# Mutations in a minibinder against a Buttiauxella cAMP-binding protein

The target is a cAMP-binding protein from an unclassified Buttiauxella.

Target sequence: MSKELLSGPSPSMIQVQATLDLVEKLSPHLKFEIVPPQSKFPYIIDDIPMCTVVRSGKIRVRRDIDEIVIASVPIPNIMGVGSLIPKNAGLYIETVSECSIASLTSEQVLKLIGQFDLWQLLSAHITKVANNVLVYSIIMTPPTAYEMIRFQLLALMDEDSDIRNDITAANYILQRTRLSRSSVMKILAELKKGEFIVMDEGRLIHINKLPHKY

Starting binder sequence: MSERQKEIKIPVIAALVTTVIALIYQLYFRKKNGKNVDVKKAKKIIKELLSLIEDADSRLDSIDDDGDDEEFNKVVEEIFQEFIKALQKVSDI

Predicted starting complex, target first:
């Protein structure tokens, strides 16, 4: 990994072994269902915190008011338990592919955690989730259009290759920001011309070097 | 608490403390970015969360050295449920 690449944590880059272990140990006690793409799982239903355990497939986190993609999330994962998400934030999990999912209340998950002695794993998972929020909050000063695009290009390179090859860089950015298409296309064209990125028919192939400011 | 339970207490308390720290920074950057933040309500909710952590520490310490896992699990479940309920008040900020 090059020291010269500007890197900050990406929401899609962070996976903890405790999360994987927690999902593995909870899974035998949960009812998983096969769920088609474009299914929605809210974090809160009628003021009840929900927990969504995803064993396989691809998901993303979206905001219902403007449908902006907030995060792509590595799988397996458990979403919702210990969440800092306010009840009126309108966030939901959306399936991108066919997924294996178990959905239950946070209260139900906590009972299983106690029954199967998983408090250490839960605590490590929650600590990492909270640390991710903390890091994201620190680095997300009011970004310029370039900084927003830079962040999303780095996140796109962290996606699985089948996702990266199936979406243009411009569309990936537009789904995740409120930037205009013209602003996105202008900056991508400038980055391509400067050889900071390599694209093929609009798809991001490689990042050579992305400066902090352009 | 048993030795196993004492080993679990530390990461439980750490997770709660880390969550409050993350909340404080989230609210700080929300205000710095020009969003409306009711600072008075924010301070009240943060004090409530810190009080819940202090109470959690005390409740766990009062569990008998030979306490069974049923009592321990009940106390930890209650601690997390009370903390999650208090976190929902963040929407009022």
């Amino acid at each position: 990994m090059s020291k010269e690449l500007l890197s900050g944590p990406s929401p899609s880059m962070i996976q903890v072994q405790a999360t994987l272990d927690l999902v593995e140990k909870l899974s035998p006690h949960l009812k998983f269902e096969i769920v088609p793409p474009q299914s929605k799982f809210p974090y809160i239903i009628d003021d009840i915190p929900m927990c969504t355990v995803v064993r396989s497939g691809k998901i993303r986190v979206r905001r219902d008011i403007d449908e902006i993609v907030i995060a792509s999330v590595p799988i397996p994962n458990i979403m919702g338990v210990g969440s800092l998400i306010p009840k009126n934030a309108g966030l939901y999990i959306e399936t991108v592919s066919e997924c294996s999912i178990a959905s239950l209340t946070s209260e139900q998950v906590l009972k299983l955690i106690g029954q199967f002695d998983l408090w250490q794993l839960l605590s490590a998972h929650i600590t990492k989730v909270a640390n991710n929020v903390l890091v994201y909050s620190i680095i997300m000063t009011p970004p310029t259009a370039y900084e927003m695009i830079r962040f999303q290009l780095l996140a796109l390179m962290d996606e699985d290759s089948d996702i990266r090859n199936d979406i243009t860089a411009a569309n990936y950015i537009l789904q995740r920001t409120r930037l205009s298409r013209s602003s996105v296309m202008k900056i991508l064209a400038e980055l391509k011309k400067g050889e900071f990125i390599v694209m093929d028919e609009g798809r991001l192939i490689h990042i050579n070097k992305l400066p902090h400011k352009y | 608490m048993s030795e196993r339970q004492k080993e679990i207490k530390i990461p439980v308390i750490a997770a709660l403390v880390t969550t409050v720290i993350a909340l404080i920074y989230q609210l700080y950057f929300r205000k710095k970015n020009g969003k409306n933040v009711d600072v008075k309500k924010a301070k009240k909710i943060i004090k409530e969360l810190l009080s819940l952590i202090e109470d959690a520490d005390s409740r766990l310490d009062s569990i008998d050295d030979d306490g069974d896992d049923e009592e321990f699990n009940k106390v930890v479940e209650e601690i997390f449920q009370e903390f999650i309920k208090a976190l929902q008040k963040v929407s009022d900020i």

However plausible they seem, all structures and binding effects described here are computed predictions, not measurements.

## Trial 1. Ala15→Thr and Asn73→Gln

In the starting binder, Ala15 on helix 1 lies against the target's Ser123 and Ile126. Asn73, on helix 3, hydrogen-bonds to the backbone of target Gly114 and to Trp119. With Ala15→Thr and Asn73→Gln, the variant scores far below the starting design and is dropped. It cannot be placed reliably on the target. Both mutations enlarge a contacting side chain, so either could spoil a close fit.

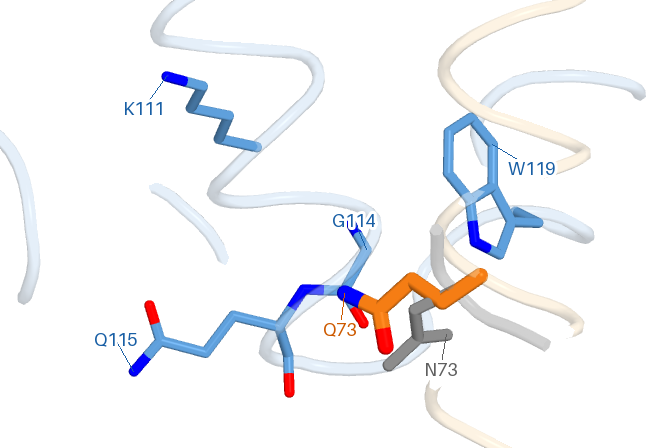
Asn73→Gln, with the old side chain in gray, the new one in orange, and target Lys111, Gly114, Gln115 and Trp119 in blue. Throughout, dashed lines are the polar contacts of just the one model drawn; only those that persist from model to model count as bonds in the text.

## Trial 2. Ala14→Ser and Phe80→Thr

Ala14→Ser alters a helix 1 residue that only grazes target Thr127, while Phe80→Thr replaces a helix 3 ring seated among target Leu110, Trp119, Leu122 and Ile126. The pair is predicted to bind much worse than the starting design. No dependable complex emerges, possibly because threonine is too small and polar for that hydrophobic patch.

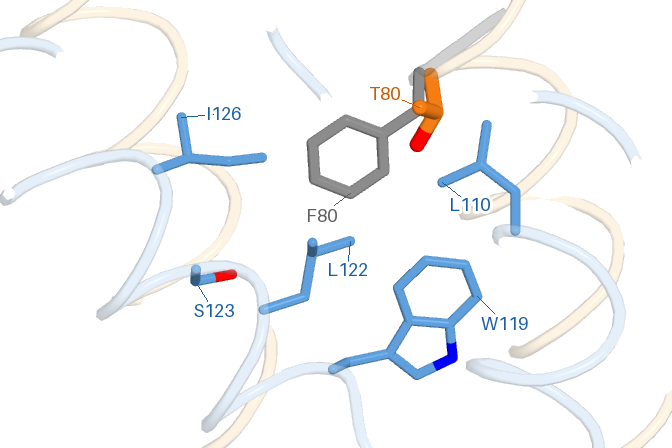
Phe80→Thr, overlaid on the earlier design's pose, with target Leu110, Trp119, Leu122 and Ile126.

## Trial 3. Arg4→Tyr and Asn73→Gly

Arg4, early in binder helix 1, forms a salt bridge with target Asp117. Here it becomes tyrosine, and Asn73, the partner of target Gly114 and Trp119, becomes glycine. These mutations are expected to hurt severely, and the binder's position becomes uncertain. Tyrosine has no positive charge and glycine no side chain, so the loss of either polar attachment may be responsible.

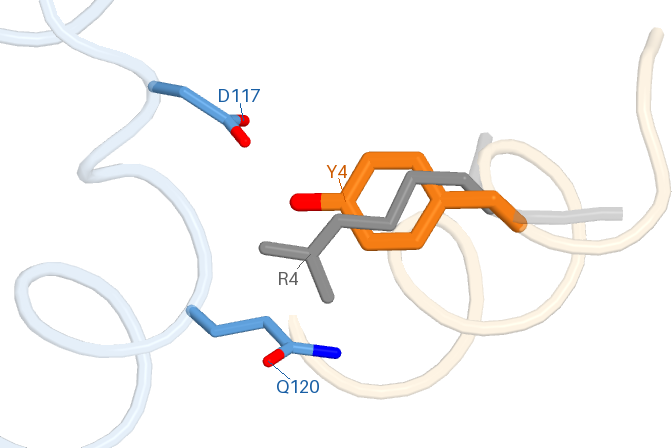
Arg4→Tyr, superimposed on the earlier design's pose, beside target Asp117 and Gln120.

## Trial 4. Arg4→Asn and Gln88→Asn

Arg4→Asn replaces the partner of target Asp117 with a neutral amide, and Gln88→Asn shortens a helix 3 residue in faint contact with target Asp47 and Pro49. The result scores far below the starting design and has no well-defined binding mode. Removal of Arg4 is shared with trial 3, which suggests that its salt bridge matters, although neither trial isolates it.

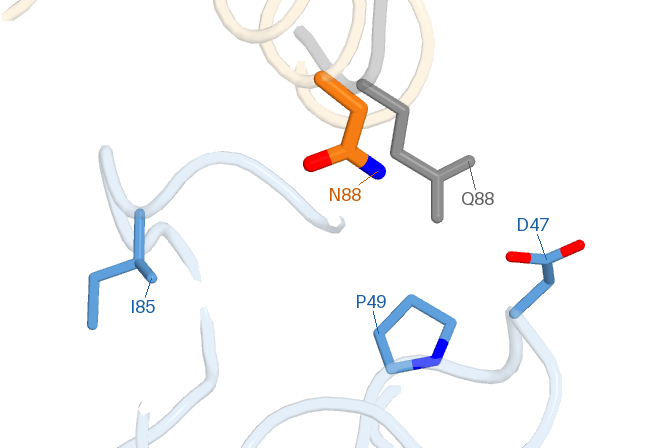
Gln88→Asn near target Asp47, Pro49 and Ile85.

## Trial 5. Pro11→Thr and Gln88→Trp

Pro11 on binder helix 1 brushes target Gln120 and Ser123, much as Gln88 brushes target Asp47 and Pro49. Combining Pro11→Thr with Gln88→Trp gives a design predicted to bind far worse, with no trustworthy placement. The light original contacts do not explain so large a decline.

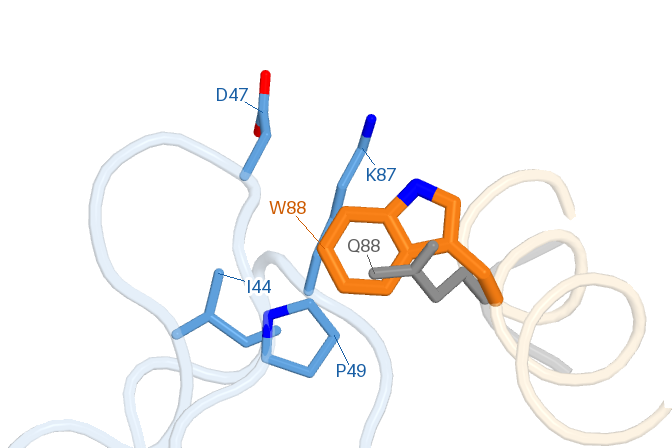
Gln88→Trp with target Ile44, Asp47, Pro49 and Lys87.

## Trial 6. Leu23→Phe and Phe80→Tyr

Leu23→Phe enlarges a helix 1 residue that just reaches target Leu84. Phe80→Tyr adds a hydroxyl to the ring lying among target Leu110, Trp119, Leu122 and Ile126. Together they are expected to hurt greatly, and the bound arrangement is unresolved. Burying a hydroxyl without a partner could be costly, but so could the added bulk at binder position 23.

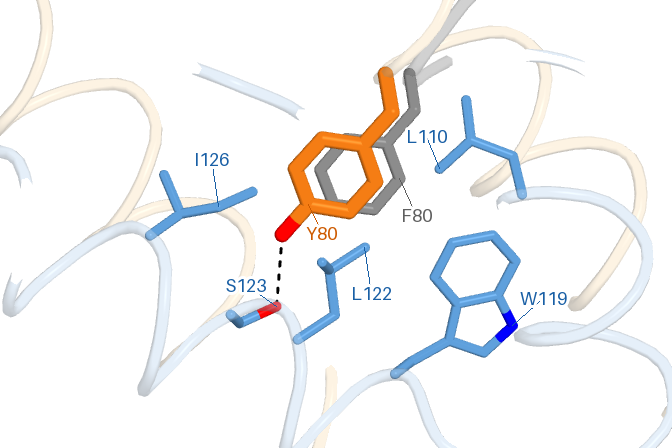
Phe80→Tyr among target Leu110, Trp119, Leu122 and Ile126.

## Trial 7. Glu7→Ser and Gln81→His

Glu7 on binder helix 1 has marginal contact with target Gln120, as does Gln81 on helix 3 with target Glu107 and Leu110. Changing them to serine and histidine, respectively, leaves the variant scoring far below the starting design. No reliable complex is predicted, and the earlier contacts offer no clear cause.

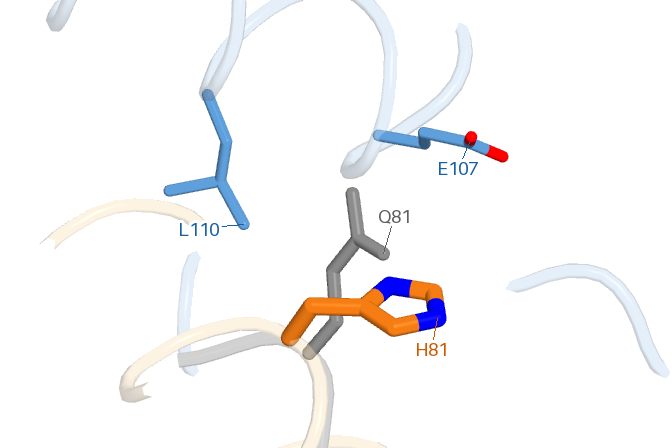
Gln81→His beside target Glu107 and Leu110.

## Trial 8. Val12→Leu and Phe80→Glu

Val12→Leu extends a helix 1 side chain that skims target Ser123, and Phe80→Glu puts a carboxylate where the ring meets target Leu110, Trp119, Leu122 and Ile126. Binding is predicted to be much worse, so the starting design remains the best design so far. The variant finds no convincing position, plausibly because a charged group must shed water to enter this nonpolar site.

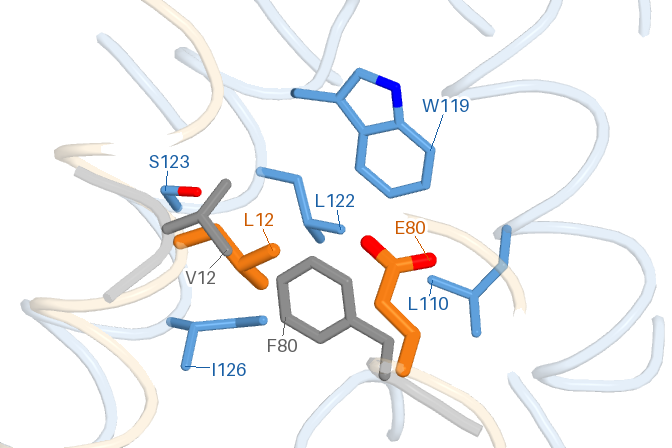
Phe80→Glu and Val12→Leu, overlaid on the earlier design's pose, with target Leu110, Trp119, Leu122, Ser123 and Ile126.

## Trial 9. Phe29→Gln and Leu87→Met

Phe29, late in binder helix 1, rests on target Ser137 and Ile138, while Leu87 on helix 3 meets target Leu84. The variant carrying Phe29→Gln and Leu87→Met scores above the starting design and becomes the best design so far.

Met87 keeps the contact with Leu84, whereas Gln29 only grazes target Ser137 and Met140. The binder's Tyr25 now lies against Ser137 and Ile138, and its Glu77 gains a salt bridge to target Lys111. The more flexible side chains may let the helices settle better, though neither mutation can be credited alone.

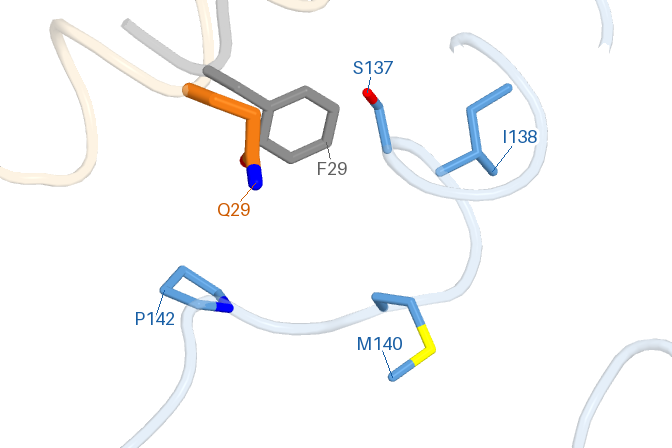
Phe29→Gln with target Ser137, Ile138, Met140 and Pro142.

## Trial 10. Ile8→Asn and Phe80→Leu

In the trial 9 design, Ile8 on helix 1 contacts target Trp119 and Gln120, and Phe80 contacts target Leu110, Trp119 and Leu122. Introducing Ile8→Asn and Phe80→Leu is expected to hurt badly, and it leaves the docking uncertain. Although leucine is still hydrophobic, both mutations reduce the nonpolar surface available to Trp119, which may account for the decline.

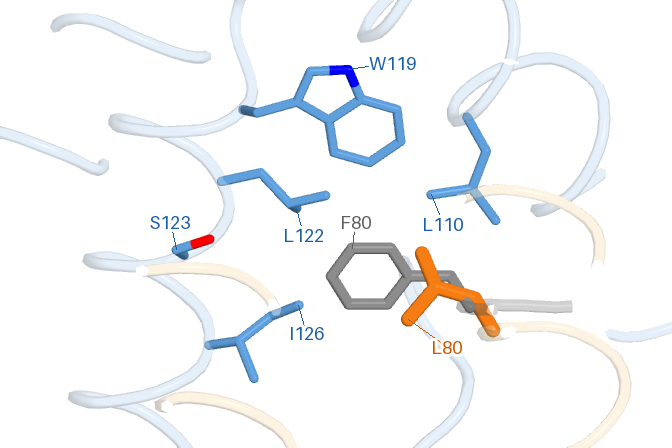
Phe80→Leu among target Leu110, Trp119, Leu122 and Ile126.

## Trial 11. Glu7→Tyr, Glu77→Asn and Met87→Phe

Glu7→Tyr changes the binder residue that skims target Gln120, and Met87→Phe places a ring by target Leu84. Glu77→Asn shortens a helix 3 side chain that lies along target Leu110, Lys111 and Trp119 and pairs with the lysine's charge. This variant scores far below the best design so far and yields no credible complex. Reduced coverage at position 77 or crowding at position 87 might contribute, but the effects cannot be separated.

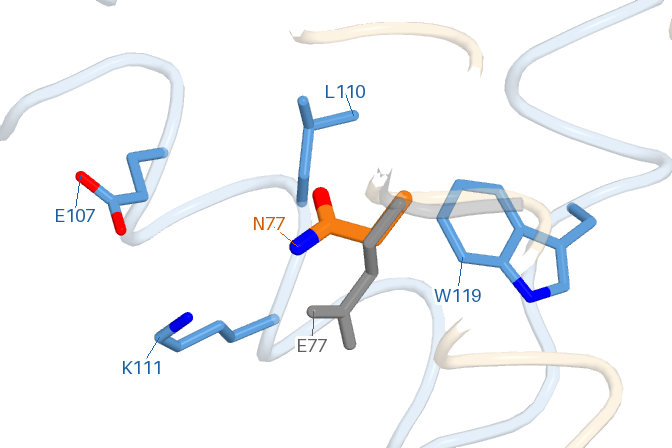
Glu77→Asn, superimposed on the earlier design's pose, with target Glu107, Leu110, Lys111 and Trp119.

## Trial 12. Glu7→Phe, Gln26→His and Phe80→Asn

On binder helix 1, Glu7→Phe alters the light contact with target Gln120, and Gln26→His a similarly light one with target Leu84 and Val133. Phe80→Asn swaps the ring beside target Leu110, Trp119 and Leu122 for an amide. The design is predicted to bind far worse, and its placement is unreliable. Of the replaced residues, Phe80 is the most closely engaged, making its loss the likeliest cause.

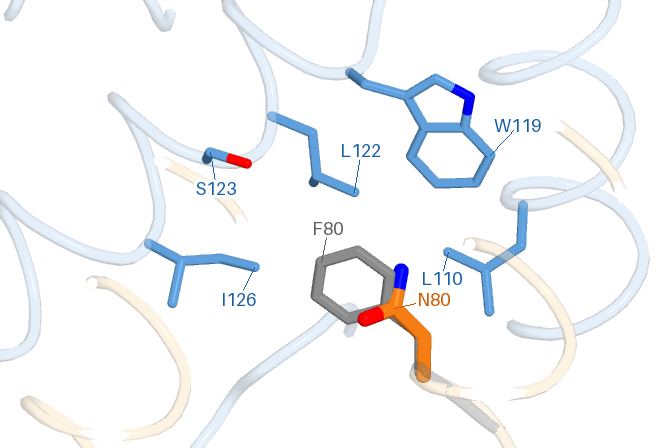
Phe80→Asn, overlaid on the earlier design's pose, with target Leu110, Trp119, Leu122 and Ile126.

## Trial 13. Ile8→Leu and Phe80→Lys

Ile8→Leu moves a branch point in the side chain touching target Trp119 and Gln120, while Phe80→Lys replaces the ring against target Leu110, Trp119 and Leu122. The pair scores far below the trial 9 design, which is retained. No clear binding mode remains. Lysine's aliphatic stem probably cannot substitute for a flat ring, especially with a charge at its tip, although Leu8 may also fit poorly.

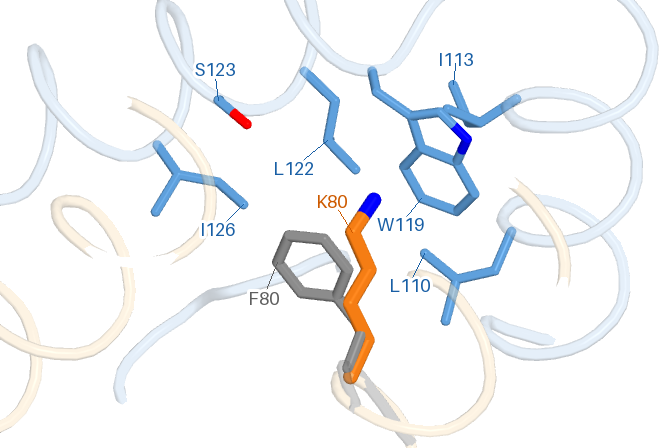
Phe80→Lys, set onto the earlier design's pose, with target Leu110, Ile113, Trp119, Leu122 and Ile126.

## Trial 14. Pro11→Tyr and Tyr25→Val

Both mutations fall on binder helix 1. Pro11→Tyr replaces a residue that scarcely reaches target Gln120, Ser123 and Thr127, and Tyr25→Val trims one spread over target Leu134, Ser137 and Ile138. The combination is predicted to bind better, and both mutations are carried forward.

Tyr11 hydrogen-bonds to target Gln120 and rests against it and Ala124, while Val25 still meets Leu134. Binder Ile8 loses its packing with Gln120, as does binder Glu77 with target Lys111. The new tyrosine contacts may outweigh these losses, and removing a proline could also steady the helix, but neither mutation is tested alone.

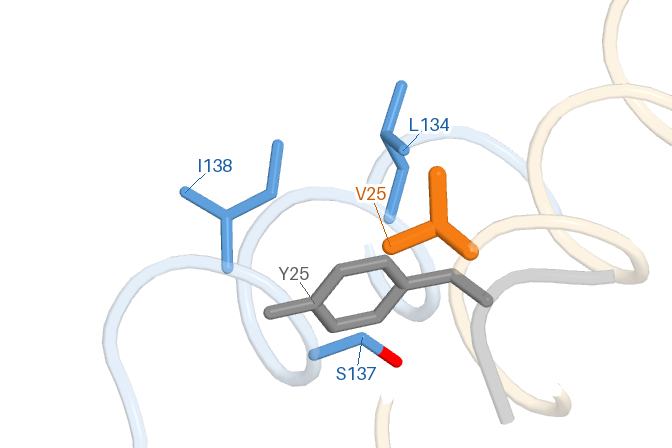
Tyr25→Val beside target Leu134, Ser137 and Ile138.

## Trial 15. Asn36→Asp and Met87→Arg

Asn36→Asp changes a binder loop residue with no persistent target contact, and Met87→Arg changes the partner of target Leu84. Relative to the trial 14 design, these mutations are expected to hurt greatly, and they are discarded.

Arg87 still lies against Leu84 and hydrogen-bonds to its backbone, and binder Ser91 gains a backbone hydrogen bond with target Asn88. On helix 1, however, Tyr11 loses its bond to target Gln120 and Ile21 its contact with target Leu134. A charge beside a hydrophobic residue may cost more than the new bonds return, though an effect of Asp36 cannot be excluded.

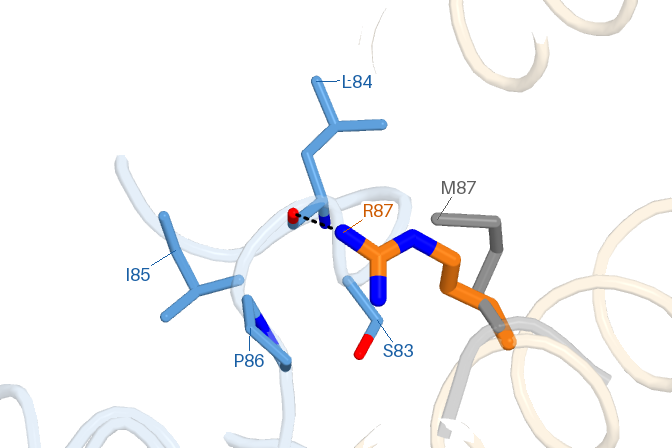
Met87→Arg with target Ser83, Leu84, Ile85 and Pro86.

## Trial 16. Gln26→Leu, Glu77→Tyr and Ile84→Phe

Binder Gln26, which now grazes target Val133 and Ser137, becomes leucine. On helix 3, tyrosine replaces Glu77, which forms a salt bridge with target Lys111 and touches Trp119, and phenylalanine replaces Ile84, which rests on target Pro49. The variant scores above the best design so far and takes its place.

Tyr77 hydrogen-bonds to target Glu107 and lies across Leu110, Lys111 and Trp119. Phe84 reaches target Gly82, Leu110 and Ile126, whereas Leu26 only brushes Ser137. Broader aromatic coverage around Leu110 plausibly outweighs the loss of the salt bridge and of binder Asn73's packing with target Gly114, although each mutation's share is unknown.

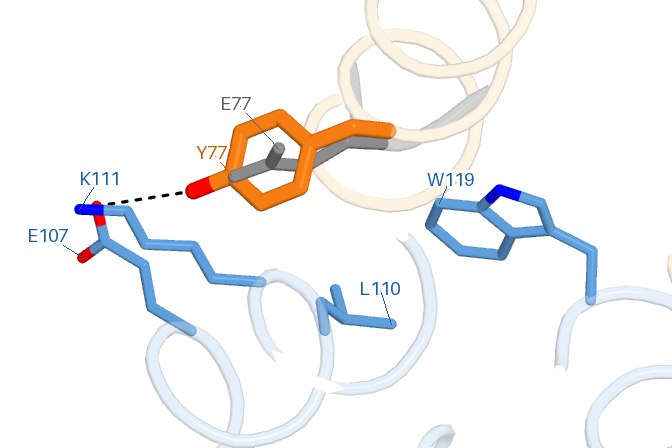
Glu77→Tyr with target Glu107, Leu110, Lys111 and Trp119.

## Trial 17. Ile21→Leu, Val76→Ser and Gln81→Thr

Ile21→Leu reshapes a helix 1 contact with target Leu134. On helix 3, Val76→Ser alters a neighbour of target Trp119, and Gln81→Thr a residue that skims target Glu107 and Leu110. The variant scores about level with the best design so far and is not adopted.

Leu21 and Ser76 keep their predecessors' partners, and Thr81 just reaches Leu110. Binder Ile8 regains its packing with target Gln120 as Tyr11 loses its hydrogen bond there. These positions may tolerate such substitutions, or small gains and losses may cancel.

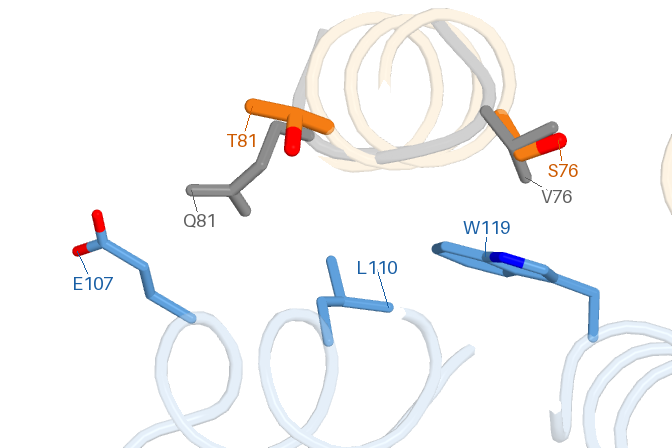
Val76→Ser and Gln81→Thr with target Glu107, Leu110 and Trp119.

## The final design and the target's preferences

The best design overall comes from trial 16. It carries Pro11→Tyr, Tyr25→Val, Gln26→Leu, Phe29→Gln, Glu77→Tyr, Ile84→Phe and Leu87→Met, scores far above the starting design, and has a confidently predicted interface.

Final binder sequence: MSERQKEIKIYVIAALVTTVIALIVLLYQRKKNGKNVDVKKAKKIIKELLSLIEDADSRLDSIDDDGDDEEFNKVVYEIFQEFFKAMQKVSDI

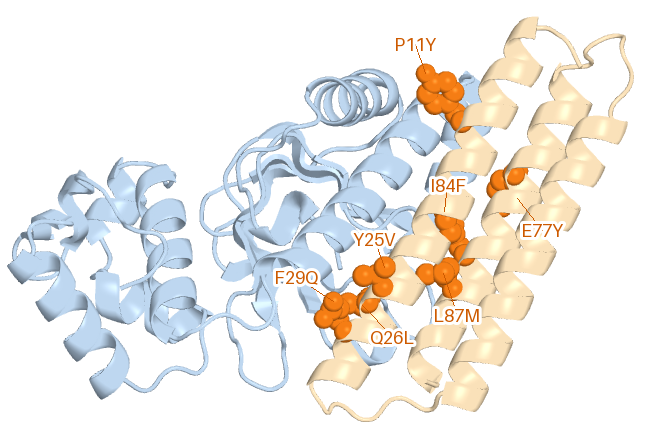
The whole final complex, with the target in pale blue, the binder in pale orange and the side chains that differ from the start as orange spheres.

Because the mutations always come in groups, preferences at single positions are inferences. The predictions chiefly favor an aromatic face on binder helix 3, with Tyr77, Phe80 and Phe84 covering the target patch formed by Leu110, Trp119, Leu122 and Ile126. Further along, a flexible, uncharged side chain such as Met87 suits target Leu84. On helix 1, they favor Ile8 against target Trp119 and Tyr11 against target Gln120 and Ala124. Small or aliphatic side chains at binder positions 15, 18, 21, 22 and 25 then follow the target helix from Ser123 to Leu134. Polar attachments complete the interface, with binder Arg4 paired to target Asp117 and binder Asn73 bonded to target Gly114 and Trp119.

The predictions disfavor replacing the binder's Phe80, since every variant that does so fares far worse, even with tyrosine or leucine. They also argue against altering Arg4, Ile8 or Asn73, and against arginine or phenylalanine at position 87. Light contact is no assurance that a position is free to vary: every variant that changes binder Glu7 or Gln88 is also predicted to bind much worse.